The target was an anti-sigma regulatory factor, a Ser/Thr protein kinase from Streptomyces. Its site comprised helices bearing both acidic and hydrophobic side chains, a short stretch of strand, and loops, including one near the C terminus.

Target sequence: MLGCDITEPRLRCVLPFKAVPEQMALLRRTTAKQLRQWGTPDVIEDAELLVTELASNVVKHVGEGEPATLILEWNKGRLRLEVHDTSPVSPSLDEADGDQECGRGLHLIAFVATDWGTAHTAVGKAVWCEVVPAAEGAL

Starting nanobody (VHH): QLQLVESGGGLVQAGGSMRLSCAASRNIEDAIMGWHRQAPGKQRELVAKISDESILVADSVKGRFTISRDNTKNTVYLQMNSLKVEDTAVYYCAALDKSIRKAYWGQGTQVTVSS

A model of the two together, with the target as the first chain:
């Protein structure tokens, strides 16, 4: 299949990147643009937060300049974000002190995402998370 | 600094109801507030979150749990109805300050549902 594997009713985009701090704004802009094109603007704010944390974790804990891949998928009202990197070490909330840099980003992911997790891959791991649009009418 | 203190947990029979409260140390009007839970041996999961504009409730508790807040008391509530044994967990209040990308967590309160 193509680099963006689109199967109905699923929308999918695959974006390779280098894990450098200078690319965070580009990743956010590209994510927002893709979600607007998919007609899913309600998840853009959460997605920008999550992309930033996922990519920053690669910079901080895998290595600056390391190859990574962002995958976006919209399916059945859910946005899935995955960042694939070359480190086999899976993150855990229980490993983190609230003051530790590594744990701080993961606590933000755990709060923002509806669900999250990890998977081992042939070259390292993927950290994934999912968000849904929130309902209108909060007090 | 934002401090969160949960209360209202305890032992309840299946089918019963319980209300959790979370008192914040300062104004929470601009924060996203939430409840998460962690059962033994499981990953902490989102239960519900609330902001000025929206509410999200996890599918596993939709129709049974309701999140609300009282900004004048800087307090967030989780009303839990039709409780099941699988709802047994430590429940944590959480707040997100999006401007500095920082989440704050309470110490947690134990909820135990007996059959």
């Amino acid at each position: 299949m193509l680099g963006c594997d689109i199967t109905e009713p699923r929308l999918r985009c695959v974006l390779p990147f280098k894990a450098v701090p200078e690319q965070m704004a580009l990743l956010r802009r590209t994510t927002a643009k893709q979600l607007r094109q998919w007609g899913t603007p309600d998840v853009i704010e959460d997605a920008e937060l999550l992309v930033t944390e996922l990519a920053s974790n690669v910079v901080k804990h895998v290595g600056e300049g390391e190859p990574a891949t962002l995958i976006l998928e919209w399916n059945k009202g859910r946005l899935r974000l995955e960042v694939h990197d070359t480190s086999p070490v899976s993150p855990s909330l229980d490993e983190a002190d609230g003051d530790q840099e590594c744990g701080r980003g993961l606590h933000l992911i755990a709060f923002v995402a509806t669900d999250w997790g990890t998977a081992h891959t042939a070259v390292g791991k993927a950290v994934w998370c999912e968000v849904v649009p929130a309902a209108e009418g909060a007090l | 600094q934002l401090q969160l203190v949960e209360s209202g947990g305890g032992l309840v029979q299946a089918g019963g109801s319980m209300r959790l409260s979370c008192a914040a140390s300062r104004n929470i009007e601009d924060a996203i507030m939430g409840w998460h839970r962690q059962a033994p041996g499981k990953q902490r999961e989102l239960v519900a979150k609330i902001s000025d504009e929206s509410i999200l409730v996890a599918d596993s508790v939709k129709g049974r749990f309701t999140i609300s807040r009282d900004n004048t008391k800087n307090t967030v509530y989780l009303q839990m109805n039709s409780l099941k044994v699988e709802d047994t967990a430590v429940y944590y209040c959480a707040a997100l300050d999006k401007s500095i990308r920082k989440a704050y967590w309470g110490q947690g309160t134990q909820v135990t549902v007996s059959s």

Residues are numbered sequentially along each chain, without an antibody scheme, and belong to the binder unless marked as the target's. All structures and binding effects came from computation rather than experiment.

At the start, I32, H36, A94 and L96 gathered around target F111. K49, K98 and R101 formed salt bridges with target D46, E45 and E53, respectively, while the backbone of I55 hydrogen-bonded to that of target A135.

Candidate 1 carried I32T in CDR1 and I55T in CDR2, and the modelled interface was about as good as before. T32 still lay against target F111, while T55 kept the backbone bond and packed against target L139 instead of A138. A backbone bond needs no particular side chain, which may explain the tolerance. The starting design was retained.

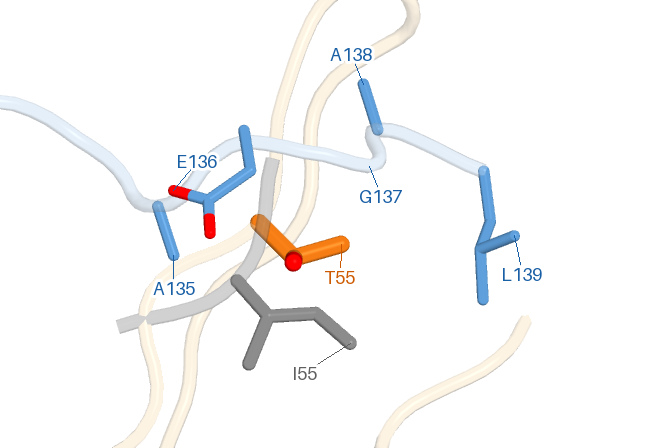
I55T beside target A135 to L139, with the old side chain gray, the new one orange and target residues blue. Here and below, any dashes link polar atoms that lie close in one sampled model; a bond that most other predictions lack is treated as absent in the text.

Candidate 2, with S54T and I55V in CDR2, also left predicted binding essentially unchanged. T54 settled against target A134, which serine had only grazed, but V55 lost the backbone bond and the packing against target A138. Gain and loss may have cancelled, and neither substitution was kept.

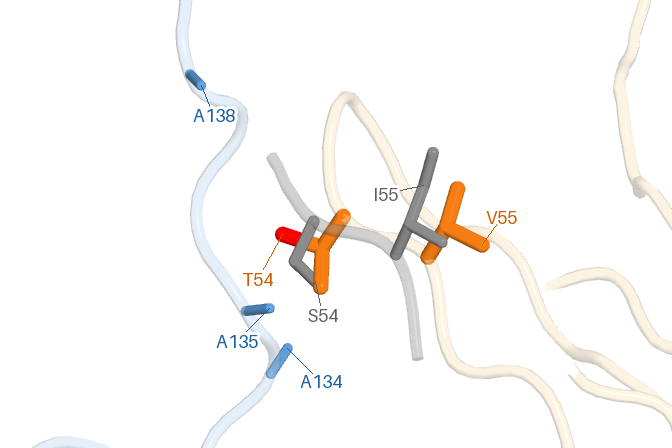
S54T and I55V with target A134, A135 and A138.

Candidate 3 combined K49D in CDR2 with K98M in CDR3 and was a poorer predicted binder. It could not be placed reliably, so its contacts were unknown. Both lysines had paired with target acids, and an aspartate near target D46 would plausibly be repelled.

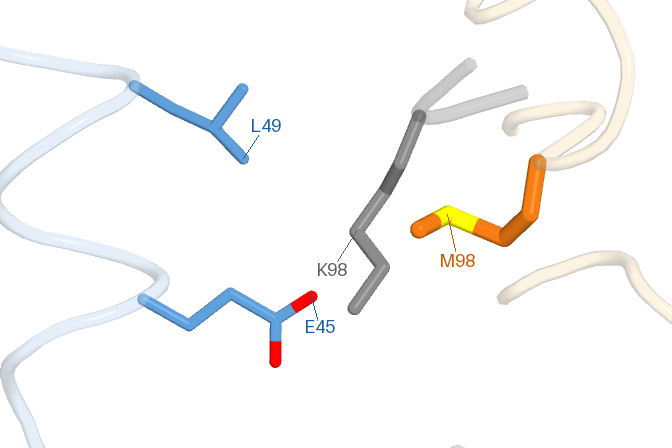
K98M near target E45 and L49, with the variant superimposed on the earlier design's pose.

With S51L in CDR2 and K98M, candidate 4 had a weaker modelled interaction. S51 had only brushed target A138, whereas K98 had supplied a charge that methionine lacks. Losing the bridge to target E45 was a reasonable explanation, but no dependable pose emerged to support it.

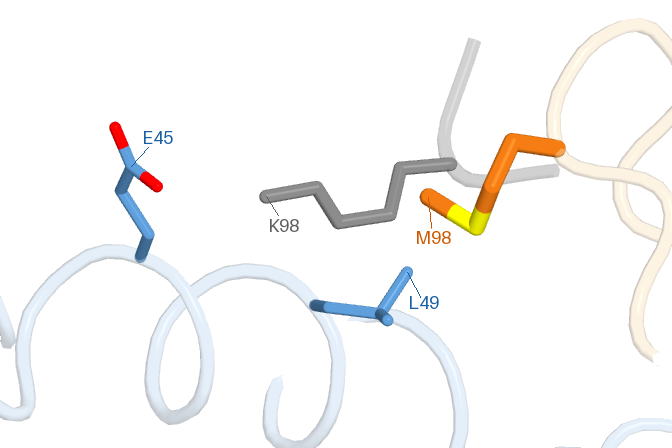
K98M with target E45 and L49.

Candidate 5 introduced I32D in CDR1 and E53T in CDR2, and the modelled interface improved. D32 rested against target F111 as isoleucine had, and T53, like the glutamate before it, only skimmed the target's C-terminal loop. These contacts did not explain the gain. Both substitutions were carried forward in the best design so far.

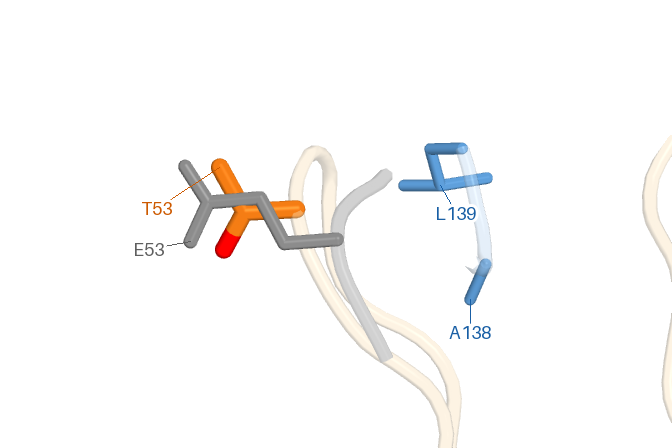
E53T beside target A138 and L139.

In candidate 6, K49M and I55M made the modelled interaction much weaker. K49 had hydrogen-bonded to the backbone of target V112, and I55 to that of target A135. The variant had no trustworthy pose, but a methionine side chain cannot donate lysine's hydrogen bond, which may have contributed.

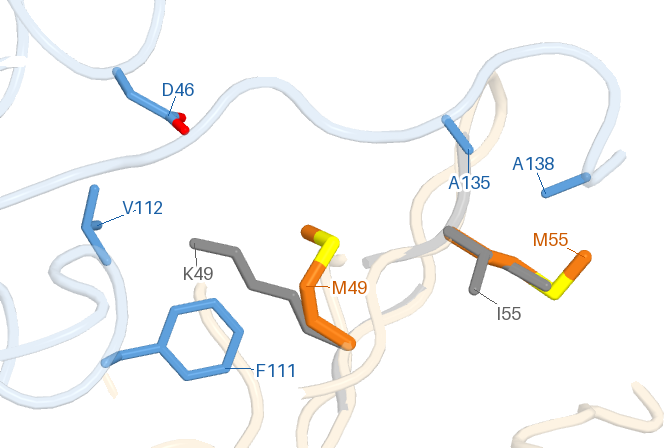
K49M and I55M laid onto the earlier design's pose, with target D46, F111, V112, A135 and A138.

Candidate 7, bearing I50F in CDR2 and K98L, was expected to be a weaker binder. Position 50 made no consistent contact before or after. L98 packed against target L49 but gave up the salt bridge to target E45, suggesting that hydrophobic contact was a poor replacement for charge pairing here.

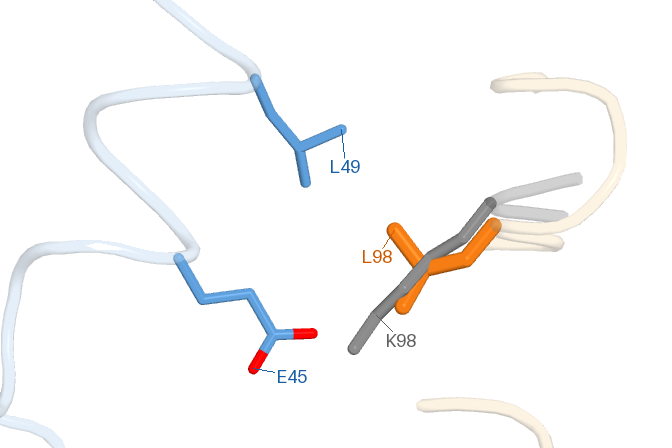
K98L with target E45 and L49.

D52Y in CDR2 and R101F in CDR3 gave candidate 8, whose modelled interface deteriorated. Neither residue at position 52 engaged the target steadily, and F101 lay against target L49, as R101 did in the best design so far. Removing a positive charge near an acidic helix may have hurt, although the contacts showed no clear cause.

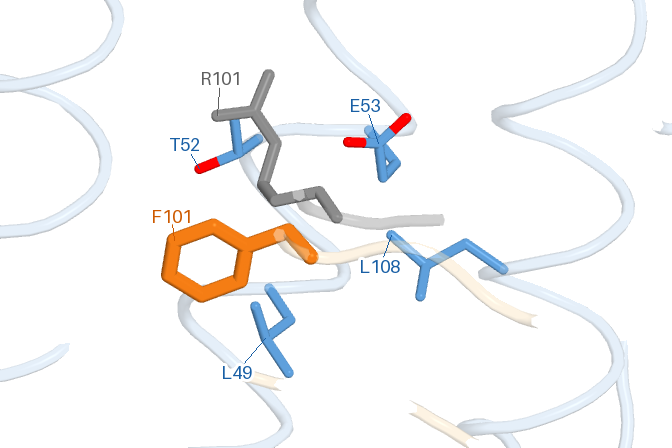
R101F among target L49, T52, E53 and L108.

Candidate 9 placed A94L and A95Y in CDR3 and was a far poorer predicted binder. A94 had packed against target F111, with A95 at the fringe of that contact. Larger side chains may have crowded the ring or disturbed the loop, but their placement remained uncertain.

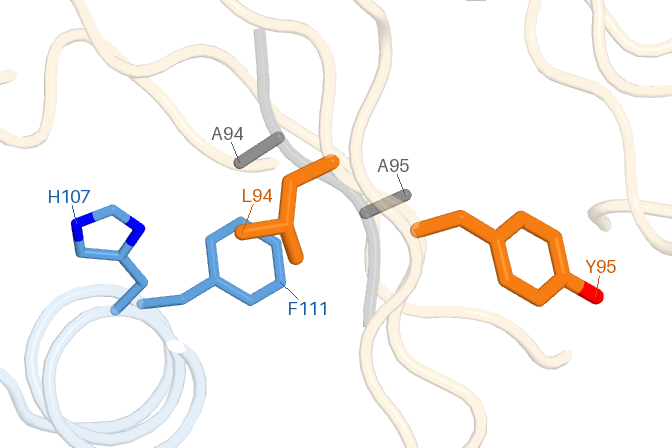
A94L and A95Y near target H107 and F111.

Candidate 10 paired S54T with K98R, and the modelled interaction got stronger. T54 gained packing against target A134. Where lysine had bridged only to target E45, R98 packed against that residue and bridged to target D46 as well. Arginine's broad guanidinium group suits neighbouring carboxylates, though either substitution could have contributed. Both entered the best design so far.

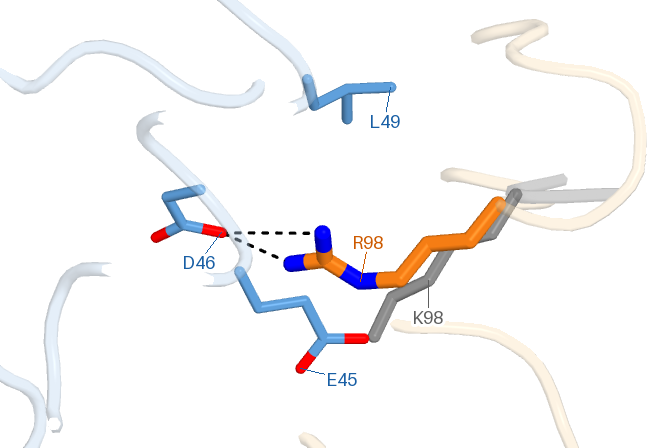
K98R with target E45, D46 and L49.

Candidate 11 added A31L in CDR1, together with S51G and I55V, and was a better predicted binder. Positions 31 and 51 had no lasting target contact in either form. Unlike in candidate 2, V55 preserved both the backbone bond to target A135 and the packing against target A138. The unchanged I50 now also reached target A138, perhaps because CDR2 had adjusted its shape. All three substitutions were kept.

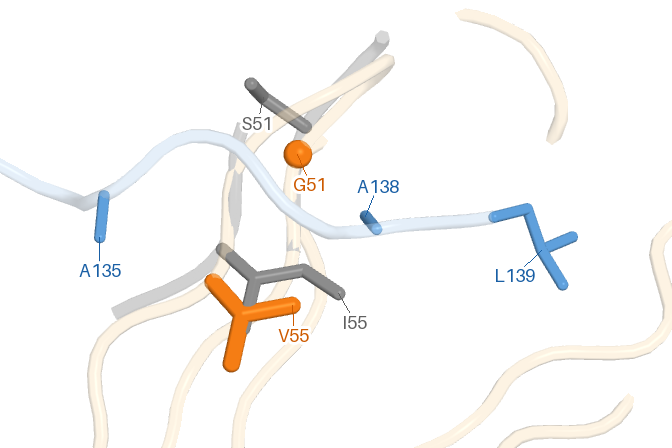
I55V and S51G near target A135, A138 and L139.

In candidate 12, T53L accompanied the CDR3 substitutions L96V and K102D, and the modelled interface deteriorated sharply. T53 had by now formed backbone hydrogen bonds with target G137 and A138, and L53 kept only the former. The shorter V96 held target F111 but lost target L108, while R98 left target L49. A new salt bridge from D102 to target R104 and added packing by K49 and A103 evidently did not compensate.

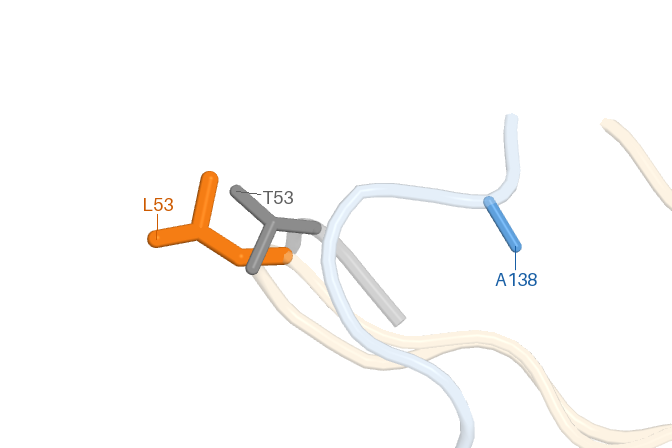
T53L beside target A138.

Candidate 13, with D32F and I50V, was expected to bind more weakly. F32 still met target F111, but V50 no longer reached target A138. V55 also lost its packing there, and R98 lost its hold on target E45, suggesting that the disturbance spread beyond the substituted positions.

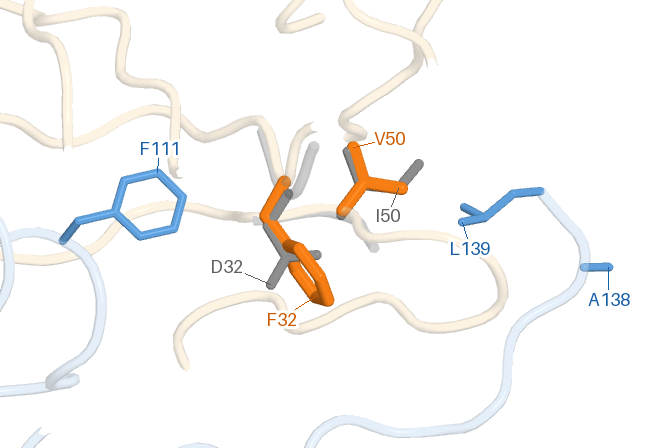
D32F and I50V with target F111, A138 and L139.

K49Y and T53N made candidate 14 a much poorer predicted binder. The replaced residues had hydrogen-bonded to the target backbone, K49 at target V112 and T53 at target G137 and A138. No reliable arrangement was found, so a poor fit of tyrosine in lysine's place remained only a possibility.

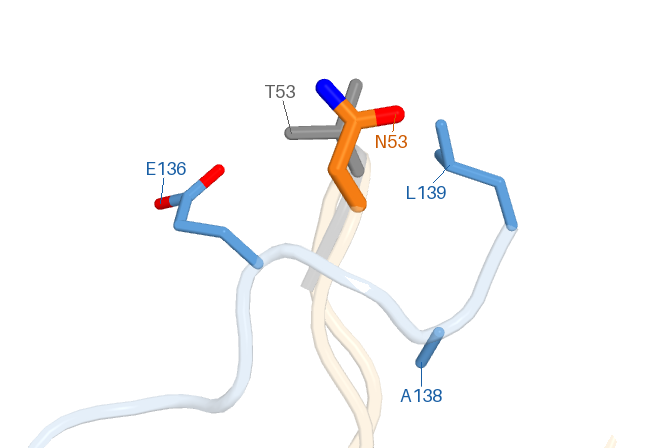
T53N near target E136, A138 and L139.

Candidate 15 carried T53I and R98Q, and its modelled interaction was far weaker. I53 gained packing against target E136 but lost the backbone bond to target A138, from which I50 also withdrew. Neutral Q98 still touched target L49 but could not form the salt bridges to target E45 and D46. Losses in either region could have accounted for the decline.

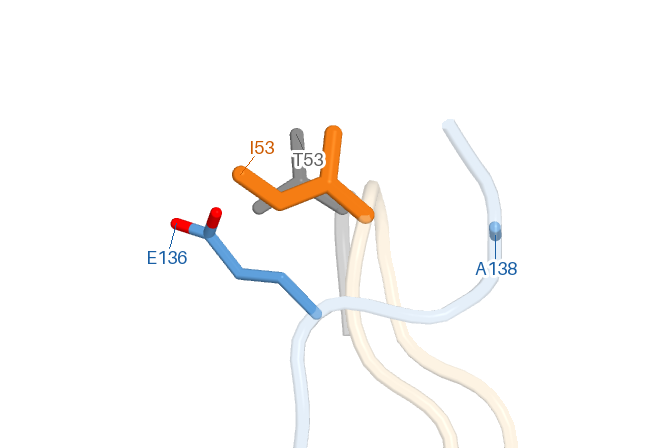
T53I with target E136 and A138.

Candidate 16 combined T54F, A94E and R98N and was expected to be a much weaker binder. Its position on the target was unresolved. Plausible costs included extra bulk against target A134 and A135, a charge beside target F111, and the loss of arginine's salt bridges.

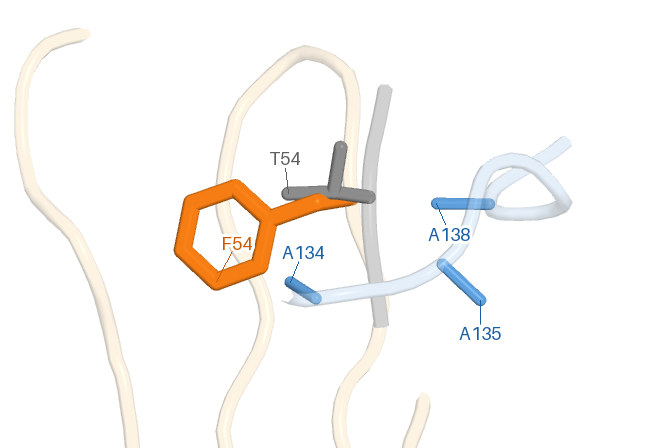
T54F near target A134, A135 and A138, with the variant overlaid on the earlier design's pose.

The best design overall was candidate 11, carrying A31L, I32D, S51G, E53T, S54T, I55V and K98R. It was a far better predicted binder than the start, and its interface was modelled with moderate confidence.

Final sequence: QLQLVESGGGLVQAGGSMRLSCAASRNIEDLDMGWHRQAPGKQRELVAKIGDTTVLVADSVKGRFTISRDNTKNTVYLQMNSLKVEDTAVYYCAALDRSIRKAYWGQGTQVTVSS

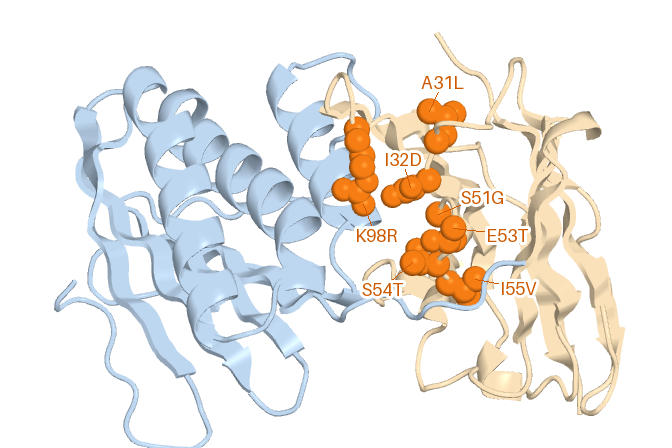
The final complex, with the target pale blue, the binder pale orange and side chains that differ from the start as orange spheres.

The predictions favored a binder that surrounded target F111 with D32, H36, A94, L96 and W105, keeping position 94 small and position 96 long enough to reach target L108. They also favored positive side chains at positions 49 and 98, with lysine bonding to the backbone of target V112 and arginine pairing with target E45 and D46. Framework Q43 and L46 met the target strand. Along the target's C-terminal loop, the compact T53, T54 and V55 supplied backbone bonds or close packing, flanked by the hydrophobic I50 and L56.

The changes to avoid, on these predictions, were removing the positive charge at 49 or 98, enlarging 94 and 95, and putting aromatic residues into CDR2. Because every candidate changed several residues at once, these preferences were inferred from combinations, and none was established for a single substitution.